The target is a bacterial ABM domain-containing protein.

Target sequence: MTATVLSAEFTALPGNEEQVARMIAELAERVRAEPGNVVFAPYRRVEDPARFVVHEVYRDEAAFQAHIGADYGAAFNAALGPLIVEDGSQLTFLAPV

Starting binder sequence: SFSFSSFEELLRALRRQIRRFRRRIRRHAEEGDEEAVRRALRELARLYKRAVRAVADDPEQLDELIRAFKRYLREDPELARLFYRMFAI

Co-folded model of the target and the binder:
Amino acid sequence: MTATVLSAEFTALPGNEEQVARMIAELAERVRAEPGNVVFAPYRRVEDPARFVVHEVYRDEAAFQAHIGADYGAAFNAALGPLIVEDGSQLTFLAPV
Amino acid sequence: SFSFSSFEELLRALRRQIRRFRRRIRRHAEEGDEEAVRRALRELARLYKRAVRAVADDPEQLDELIRAFKRYLREDPELARLFYRMFAI
């Protein structure tokens, strides 16, 4: 099995920074309970705390598909959209070095 | 422009737009134009964001919109896969 590894990046609009931080912290608790989630680690940039980066690792592609199929994730992504600069979270899929 | 007189009209319009995006994305993918595919997916995300904003103060309509969007995307599993791999945390 090959792990699915990605980063998610998004920038809170002015005034939404702490709301977005609370939302992602709450989501992290739910995602870490998924059987197939290995890592879900949200961070903020030190120089610009409005800018979020989330490191995500899933056991395999099926685990990632189960993750994106979850209703709580769909609700989170819908609520996130209006609070951020980007059209949606910006995902970059990664391979190990 | 994207305007509504009722929630039912919003859902019908959303479904119609998703079908248009599906055709557009399929065409660009067949042409190998990956940037055009990404651009179309961003436009779909902006459309969805506007729809969410339009019903944000009505929790029942918001919940139904979220379910409907997921359902409409999954009418084409490849479209759903592309959208979620681009935007879903």

All structures and binding effects described here were predicted, and none was measured.

## Trial 1

With K49→I/R85→Y in the starting binder, the initial reference, predicted affinity fell sharply. K49, in helix 2, had hydrogen-bonded to the backbone of target G81 and E86, while R85, in helix 4, had formed a salt bridge with target E61. Both substitutions removed a positive charge, but the variant had no reliable binding pose to show which mattered.

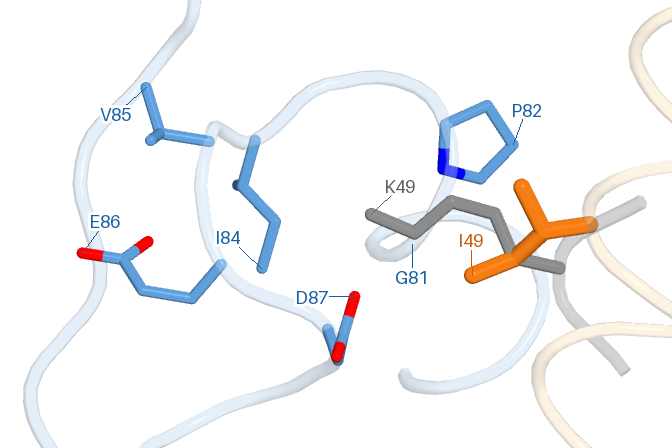
K49→I near target G81, P82, E86 and D87, with the old side chain gray, the new one orange and target residues blue. The close-ups each come from a single predicted structure, whose polar contacts are dashed; some don't hold up in repeat predictions, and the text doesn't count them.

## Trial 2

F87→W was predicted to bind much worse. F87, in helix 4, had rested against target G88 and made a backbone hydrogen bond to target S89. Tryptophan may fit that close approach poorly, although its placement was uncertain.

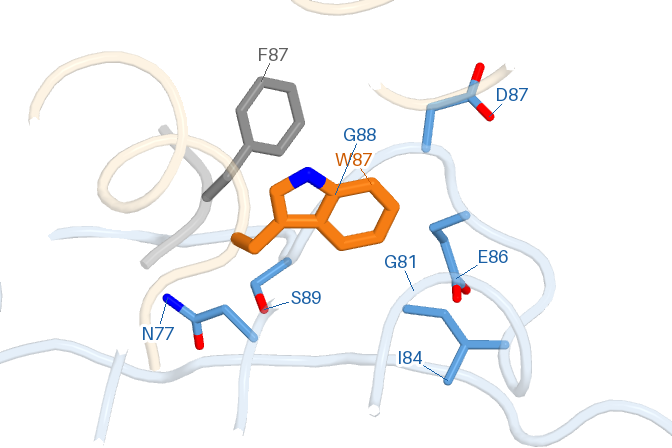
F87→W near target D87, G88 and S89.

## Trial 3

R46→P/F87→M ranked far below the reference. Proline removed the helix 2 arginine that paired with target D87, and it tends to disrupt helices. Methionine replaced the ring lying on target G88. Either could have contributed, and no dependable pose emerged.

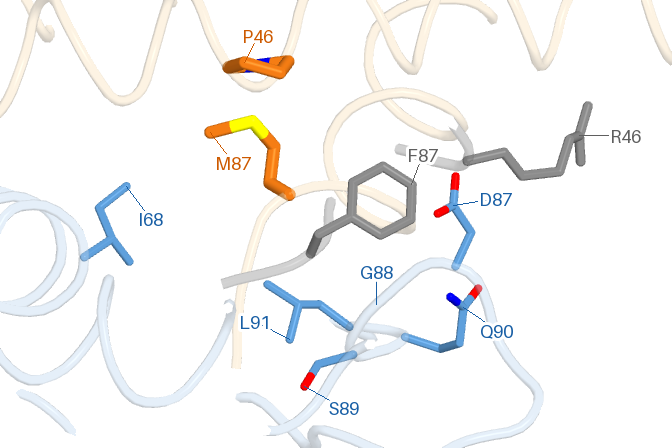
R46→P/F87→M near target D87, G88 and S89.

## Trial 4

M86→K was expected to hurt binding. This helix 4 methionine had only grazed target S89 and L91, and the variant could not be placed with confidence. Such marginal contacts do not explain the result.

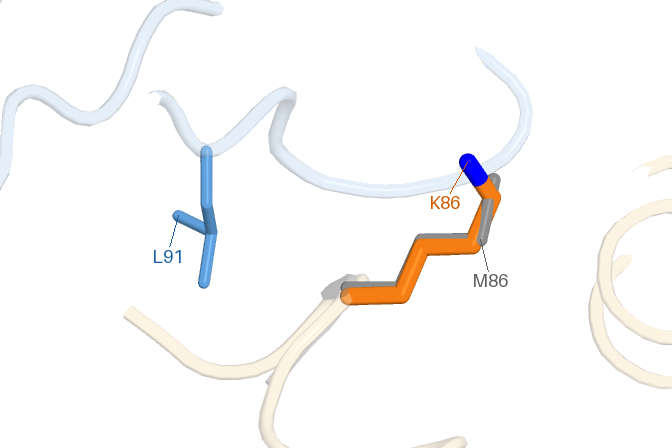
M86→K near target L91.

## Trial 5

Predicted affinity rose with R53→Q. In helix 2, arginine had merely brushed target P82, whereas glutamine settled against it. A shorter, neutral side chain may suit the nonpolar proline ring better. Although binder V52 lost contact with that proline and K49 stopped leaning on target D87, this variant became the reference.

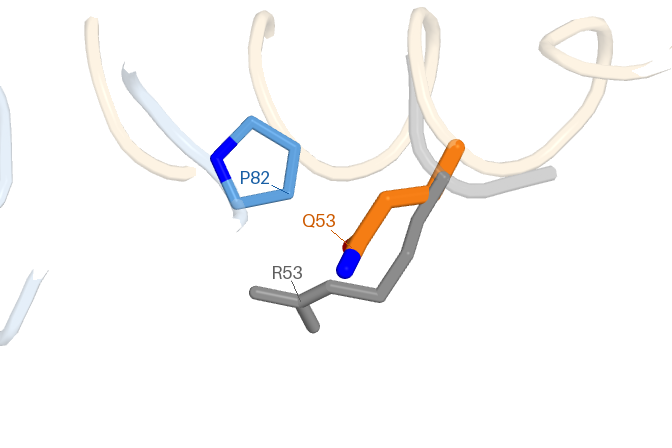
R53→Q beside target P82.

## Trial 6

R42→M/I66→M was predicted to be strongly deleterious. R42, in helix 2, had lightly touched target D87, and I66, in helix 3, had covered target A74 and A78. The substitutions removed a charge near an acid and made a compact hydrophobic side chain more flexible, but no trustworthy pose showed the consequences.

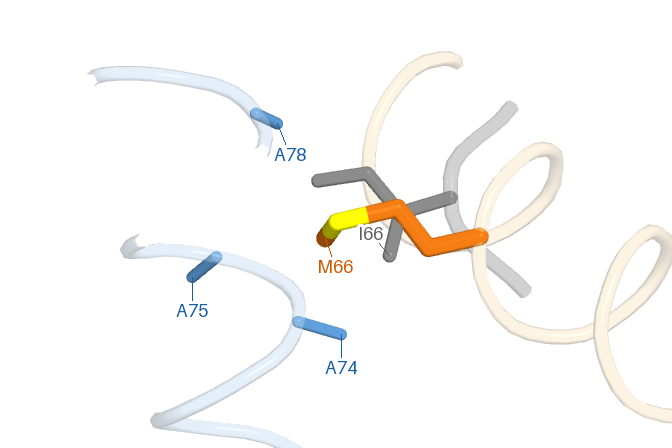
I66→M near target A74, A75 and A78.

## Trial 7

A88→S ranked worse than the reference. Serine, in the binder's terminal loop, kept alanine's contact with target I68 and added a hydrogen bond to target N77. That bond may not have repaid the cost of taking a hydroxyl out of water and placing it beside a hydrophobic residue.

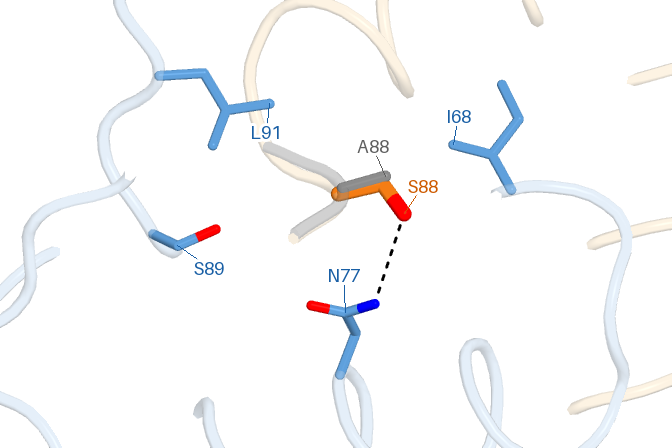
A88→S near target I68 and N77.

## Trial 8

K49→V/R85→Y was predicted to bind far worse. Lysine had lain along target G81 and P82, and arginine had reached target E61 and F93. As in trial 1, a short, branched residue at 49 combined with tyrosine at 85 gave no reliable pose, leaving their separate effects unknown.

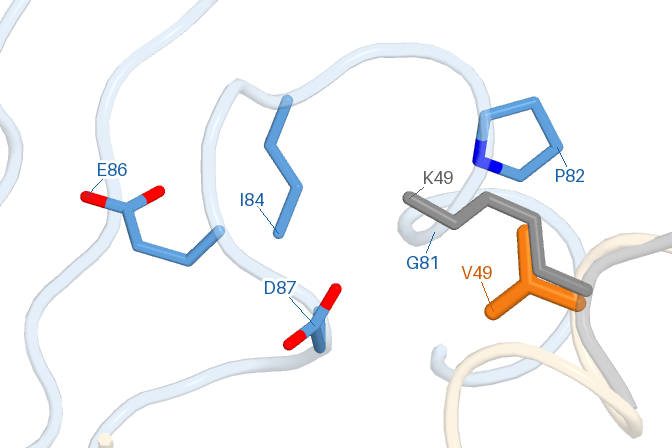
K49→V, overlaid on the earlier design's pose, near target G81, P82 and E86.

## Trial 9

R74→G/R81→Y was predicted to be beneficial. Glycine gave up a faint helix 3 contact with target G69. In helix 4, where R81 had made no lasting contact, tyrosine hydrogen-bonded to target E61 and lay against Q65 and I68.

Meanwhile, binder R85 lost its salt bridge to target E61, and binder A88 loosened from target I68. Tyrosine's ring and hydroxyl plausibly suited this partly polar patch, though neither substitution was tested alone. Both were carried into the new reference.

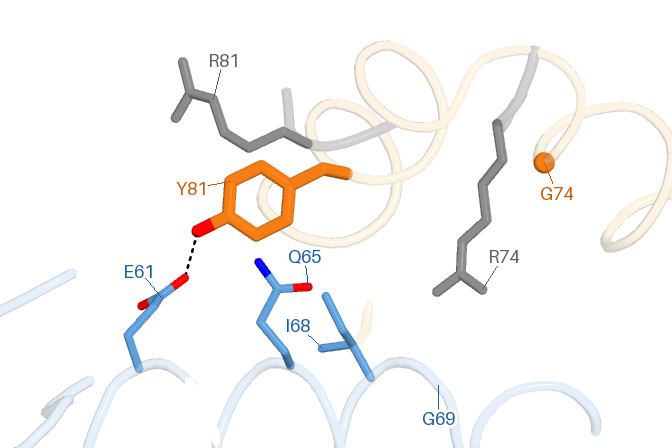
R74→G/R81→Y near target E61, Q65, I68 and G69.

## Trial 10

Predicted affinity dropped steeply with V52→G/A88→S. Glycine removed valine's helix 2 contact with target A78, while serine again bonded to target N77. Among other shifts, binder I66 left target A74 and binder K70 lost its hydrogen bond to target G69. Lost packing and a more flexible helix may have compounded the penalty seen for serine alone.

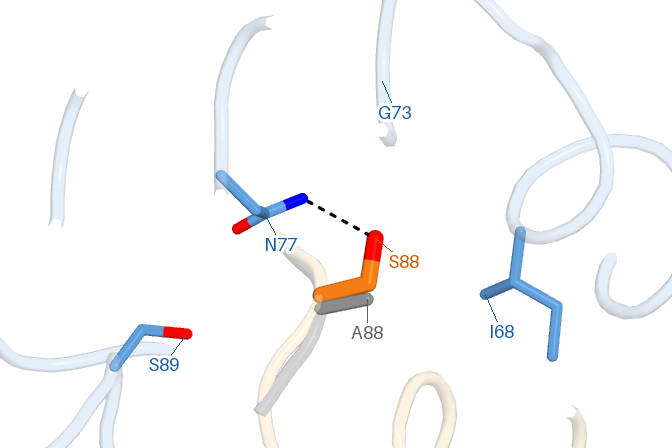
A88→S near target I68, N77 and S89.

## Trial 11

F87→L ranked much worse. Leucine retained both the contact with target G88 and the backbone hydrogen bond to target S89, so the contacts alone do not explain the loss. Taken with the tryptophan result, this suggests that phenylalanine's particular size and flat shape mattered.

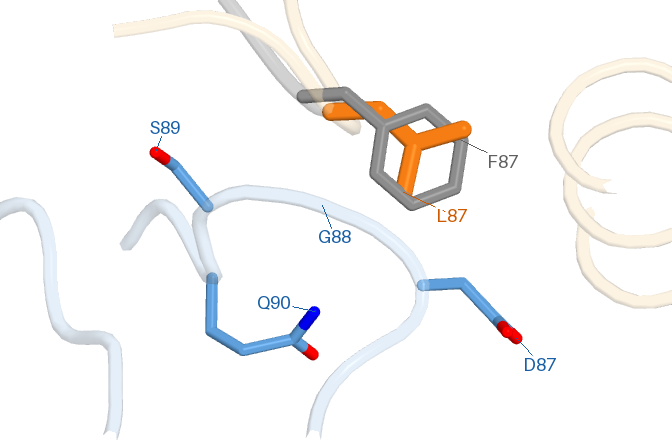
F87→L near target G88 and S89.

## Trial 12

R46→E was expected to hurt binding greatly. Arginine had formed a salt bridge with target D87, and glutamate put a negative charge beside that same acid. Exchanging attraction for repulsion is the likely explanation.

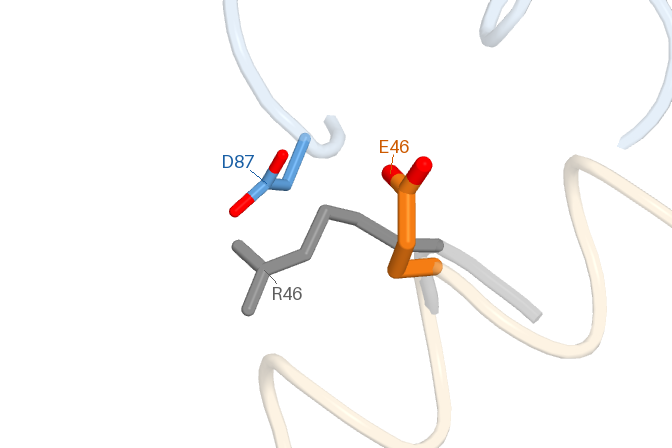
R46→E beside target D87.

## Trial 13

Y48→W/K49→A was predicted to be highly deleterious. In helix 2, tyrosine had rested on target A78 and lysine had spanned target G81 and P82. One side chain grew while its neighbour shrank, and without a credible pose the effects could not be separated.

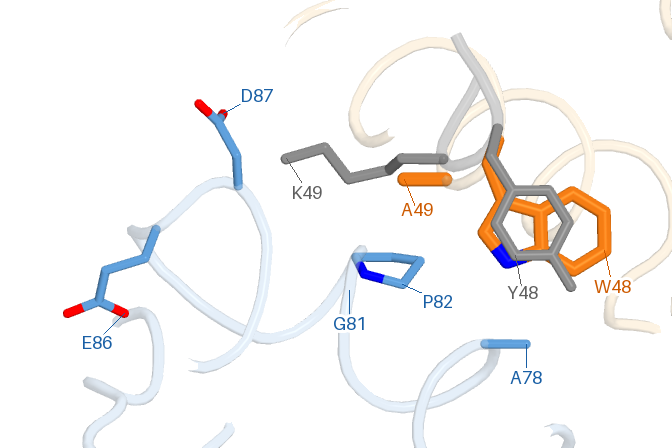
Y48→W/K49→A near target A78, G81 and P82.

## Trial 14

The F21→A/Y84→R variant was predicted to bind worse. Position 21, in helix 1, had no stable target contact before or after, and arginine at 84, in helix 4, still touched target I68. Binder K49 even gained hydrogen bonds to the target backbone. The contacts offer no clear cause, though losing aromatic rings could have weakened the binder's fold or its fit.

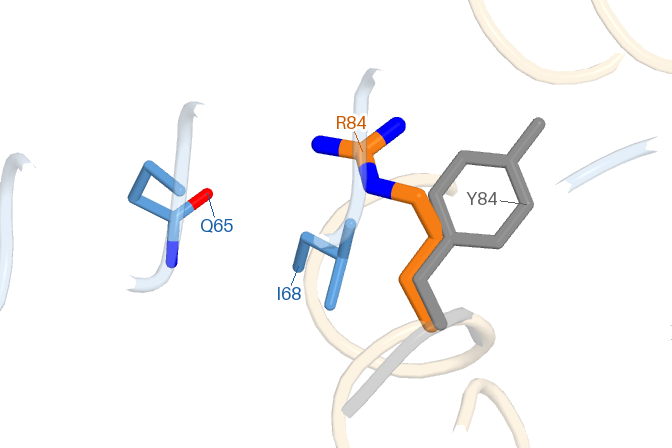
Y84→R near target Q65 and I68.

## Trial 15

K70→W lowered predicted affinity. From helix 3, lysine had hydrogen-bonded to the backbone of target G69 and formed a salt bridge with D71. Tryptophan spread over target G69, A70, D71 and A74 but made neither bond. Broader coverage apparently could not replace well-matched polar interactions.

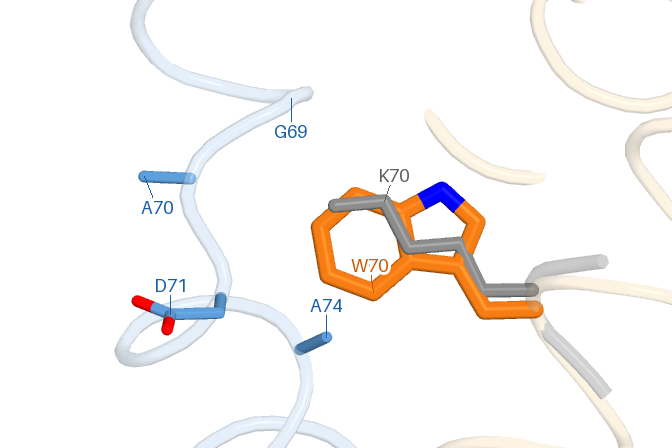
K70→W near target G69, A70, D71 and A74.

## Trial 16

R42→N/I66→M ranked far worse. Asparagine only skimmed target D87 and Q90. Methionine kept isoleucine's contact with target A78 but lost A74, and binder V52 shifted from target A78 to P82. Poorer packing on the target helix is a plausible cause, but both trials with this methionine also removed R42.

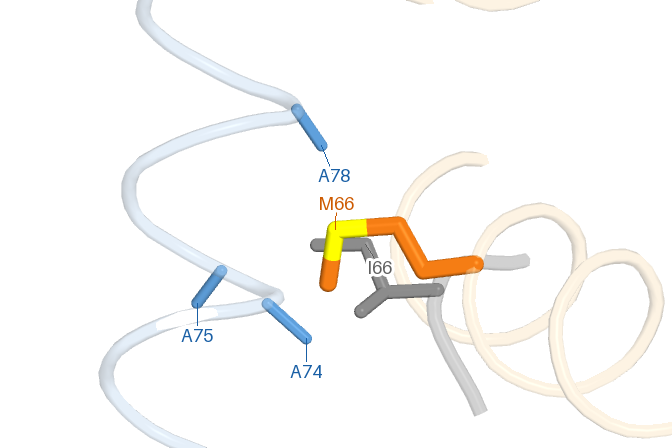
I66→M near target A74, A75 and A78.

## Trial 17

With R46→Y/K49→A, predicted affinity fell heavily. Tyrosine could not reproduce arginine's salt bridge to target D87, and alanine lacked lysine's reach over target G81 and P82. The pose was uncertain, but the outcome was consistent with this acidic region favoring long, positive side chains.

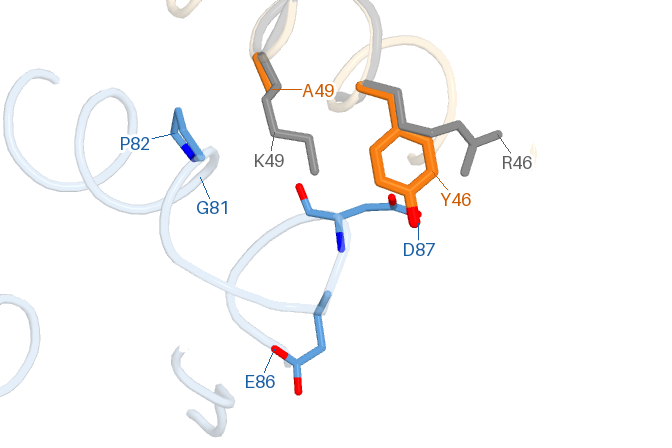
R46→Y/K49→A, overlaid on the earlier design's pose, near target G81, P82, E86 and D87.

## Trial 18

Y48→Q/I89→V was predicted to bind better. Glutamine preserved tyrosine's contact with target A78. At the binder's C-terminus, valine kept isoleucine's contacts with target A8, F10, F40 and F76, along with the backbone hydrogen bonds to H67 and N77. It lost target S89 but reached L27 and V54.

The smaller residue may have sat more snugly in this hydrophobic pocket, though the gain cannot be assigned to either substitution alone. Nearby, binder K70 and Y84 replaced I66 against target A74. The variant became the reference.

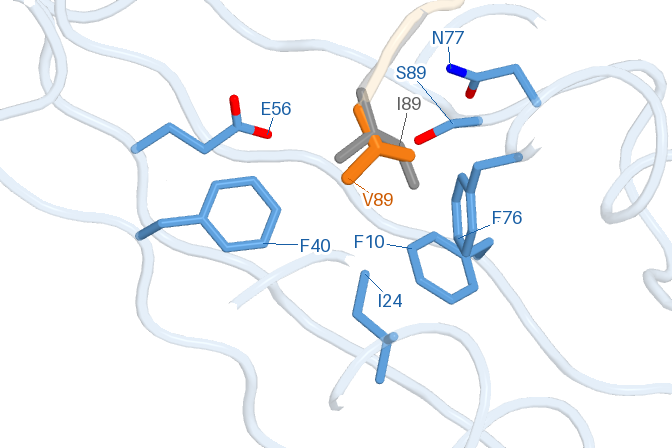
I89→V near target F10, F40, F76 and N77.

## Trial 19

Y84→R/A88→S was expected to hurt. Both new residues still touched target I68, but position 84 and binder K70 lost contact with target A74. Greater polarity beside these nonpolar residues may have been costly, in line with trials 7 and 14.

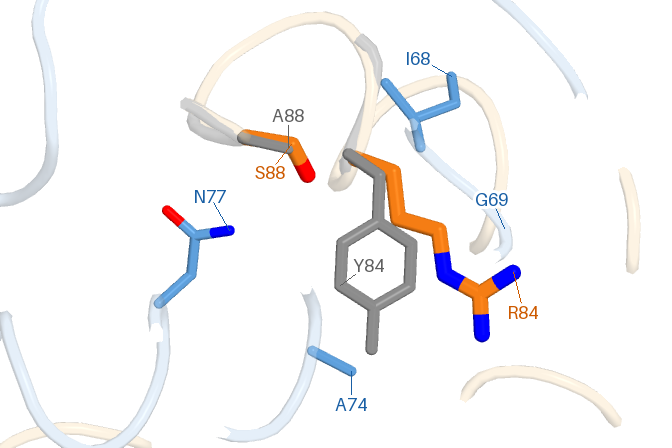
Y84→R/A88→S near target I68 and A74.

## The final design and the target's preferences

The best design came from trial 18 and carried Y48→Q/R53→Q/R74→G/R81→Y/I89→V. It ranked far better than the start, with a confidently predicted interface.

Final binder sequence: SFSFSSFEELLRALRRQIRRFRRRIRRHAEEGDEEAVRRALRELARLQKRAVQAVADDPEQLDELIRAFKRYLGEDPELAYLFYRMFAV

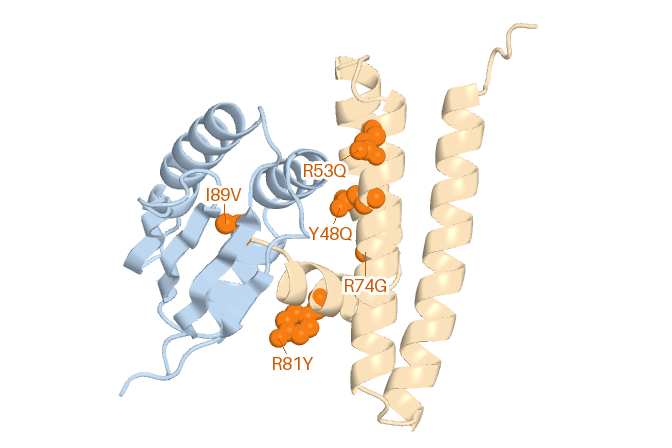
The final complex, with the target pale blue, the binder pale orange and side chains that differ from the start shown as orange spheres.

The predictions favored a small, branched hydrophobic residue at binder position 89, filling the pocket lined by target F10, F40 and F76 while its backbone bonded to H67 and N77. Nearby, they favored phenylalanine at 87 against target G88, and methionine over lysine at 86. Around target I68, the best design used alanine at 88 and tyrosines at 81 and 84, with binder Y81 also bonding to target E61.

Along the target surface from A74 to P82, compact hydrophobic residues at binder positions 52 and 66 supplied packing, flanked by neutral glutamines at 48 and 53. Positive charge was favored at binder R46, opposite target D87, and at binder K70, opposite target D71. Binder K49, which reached target G81, P82 and the E86 backbone, also appeared worth keeping, although it was never changed alone.

The predictions argued against an acid at 46, tryptophan at 70, tryptophan or leucine at 87 and serine at 88. Glycine at 52, methionine at 66, arginine at 84 and tyrosine at 85 also fared poorly, but only in combinations. An extra hydrogen bond or a wider contact patch did not by itself raise predicted affinity.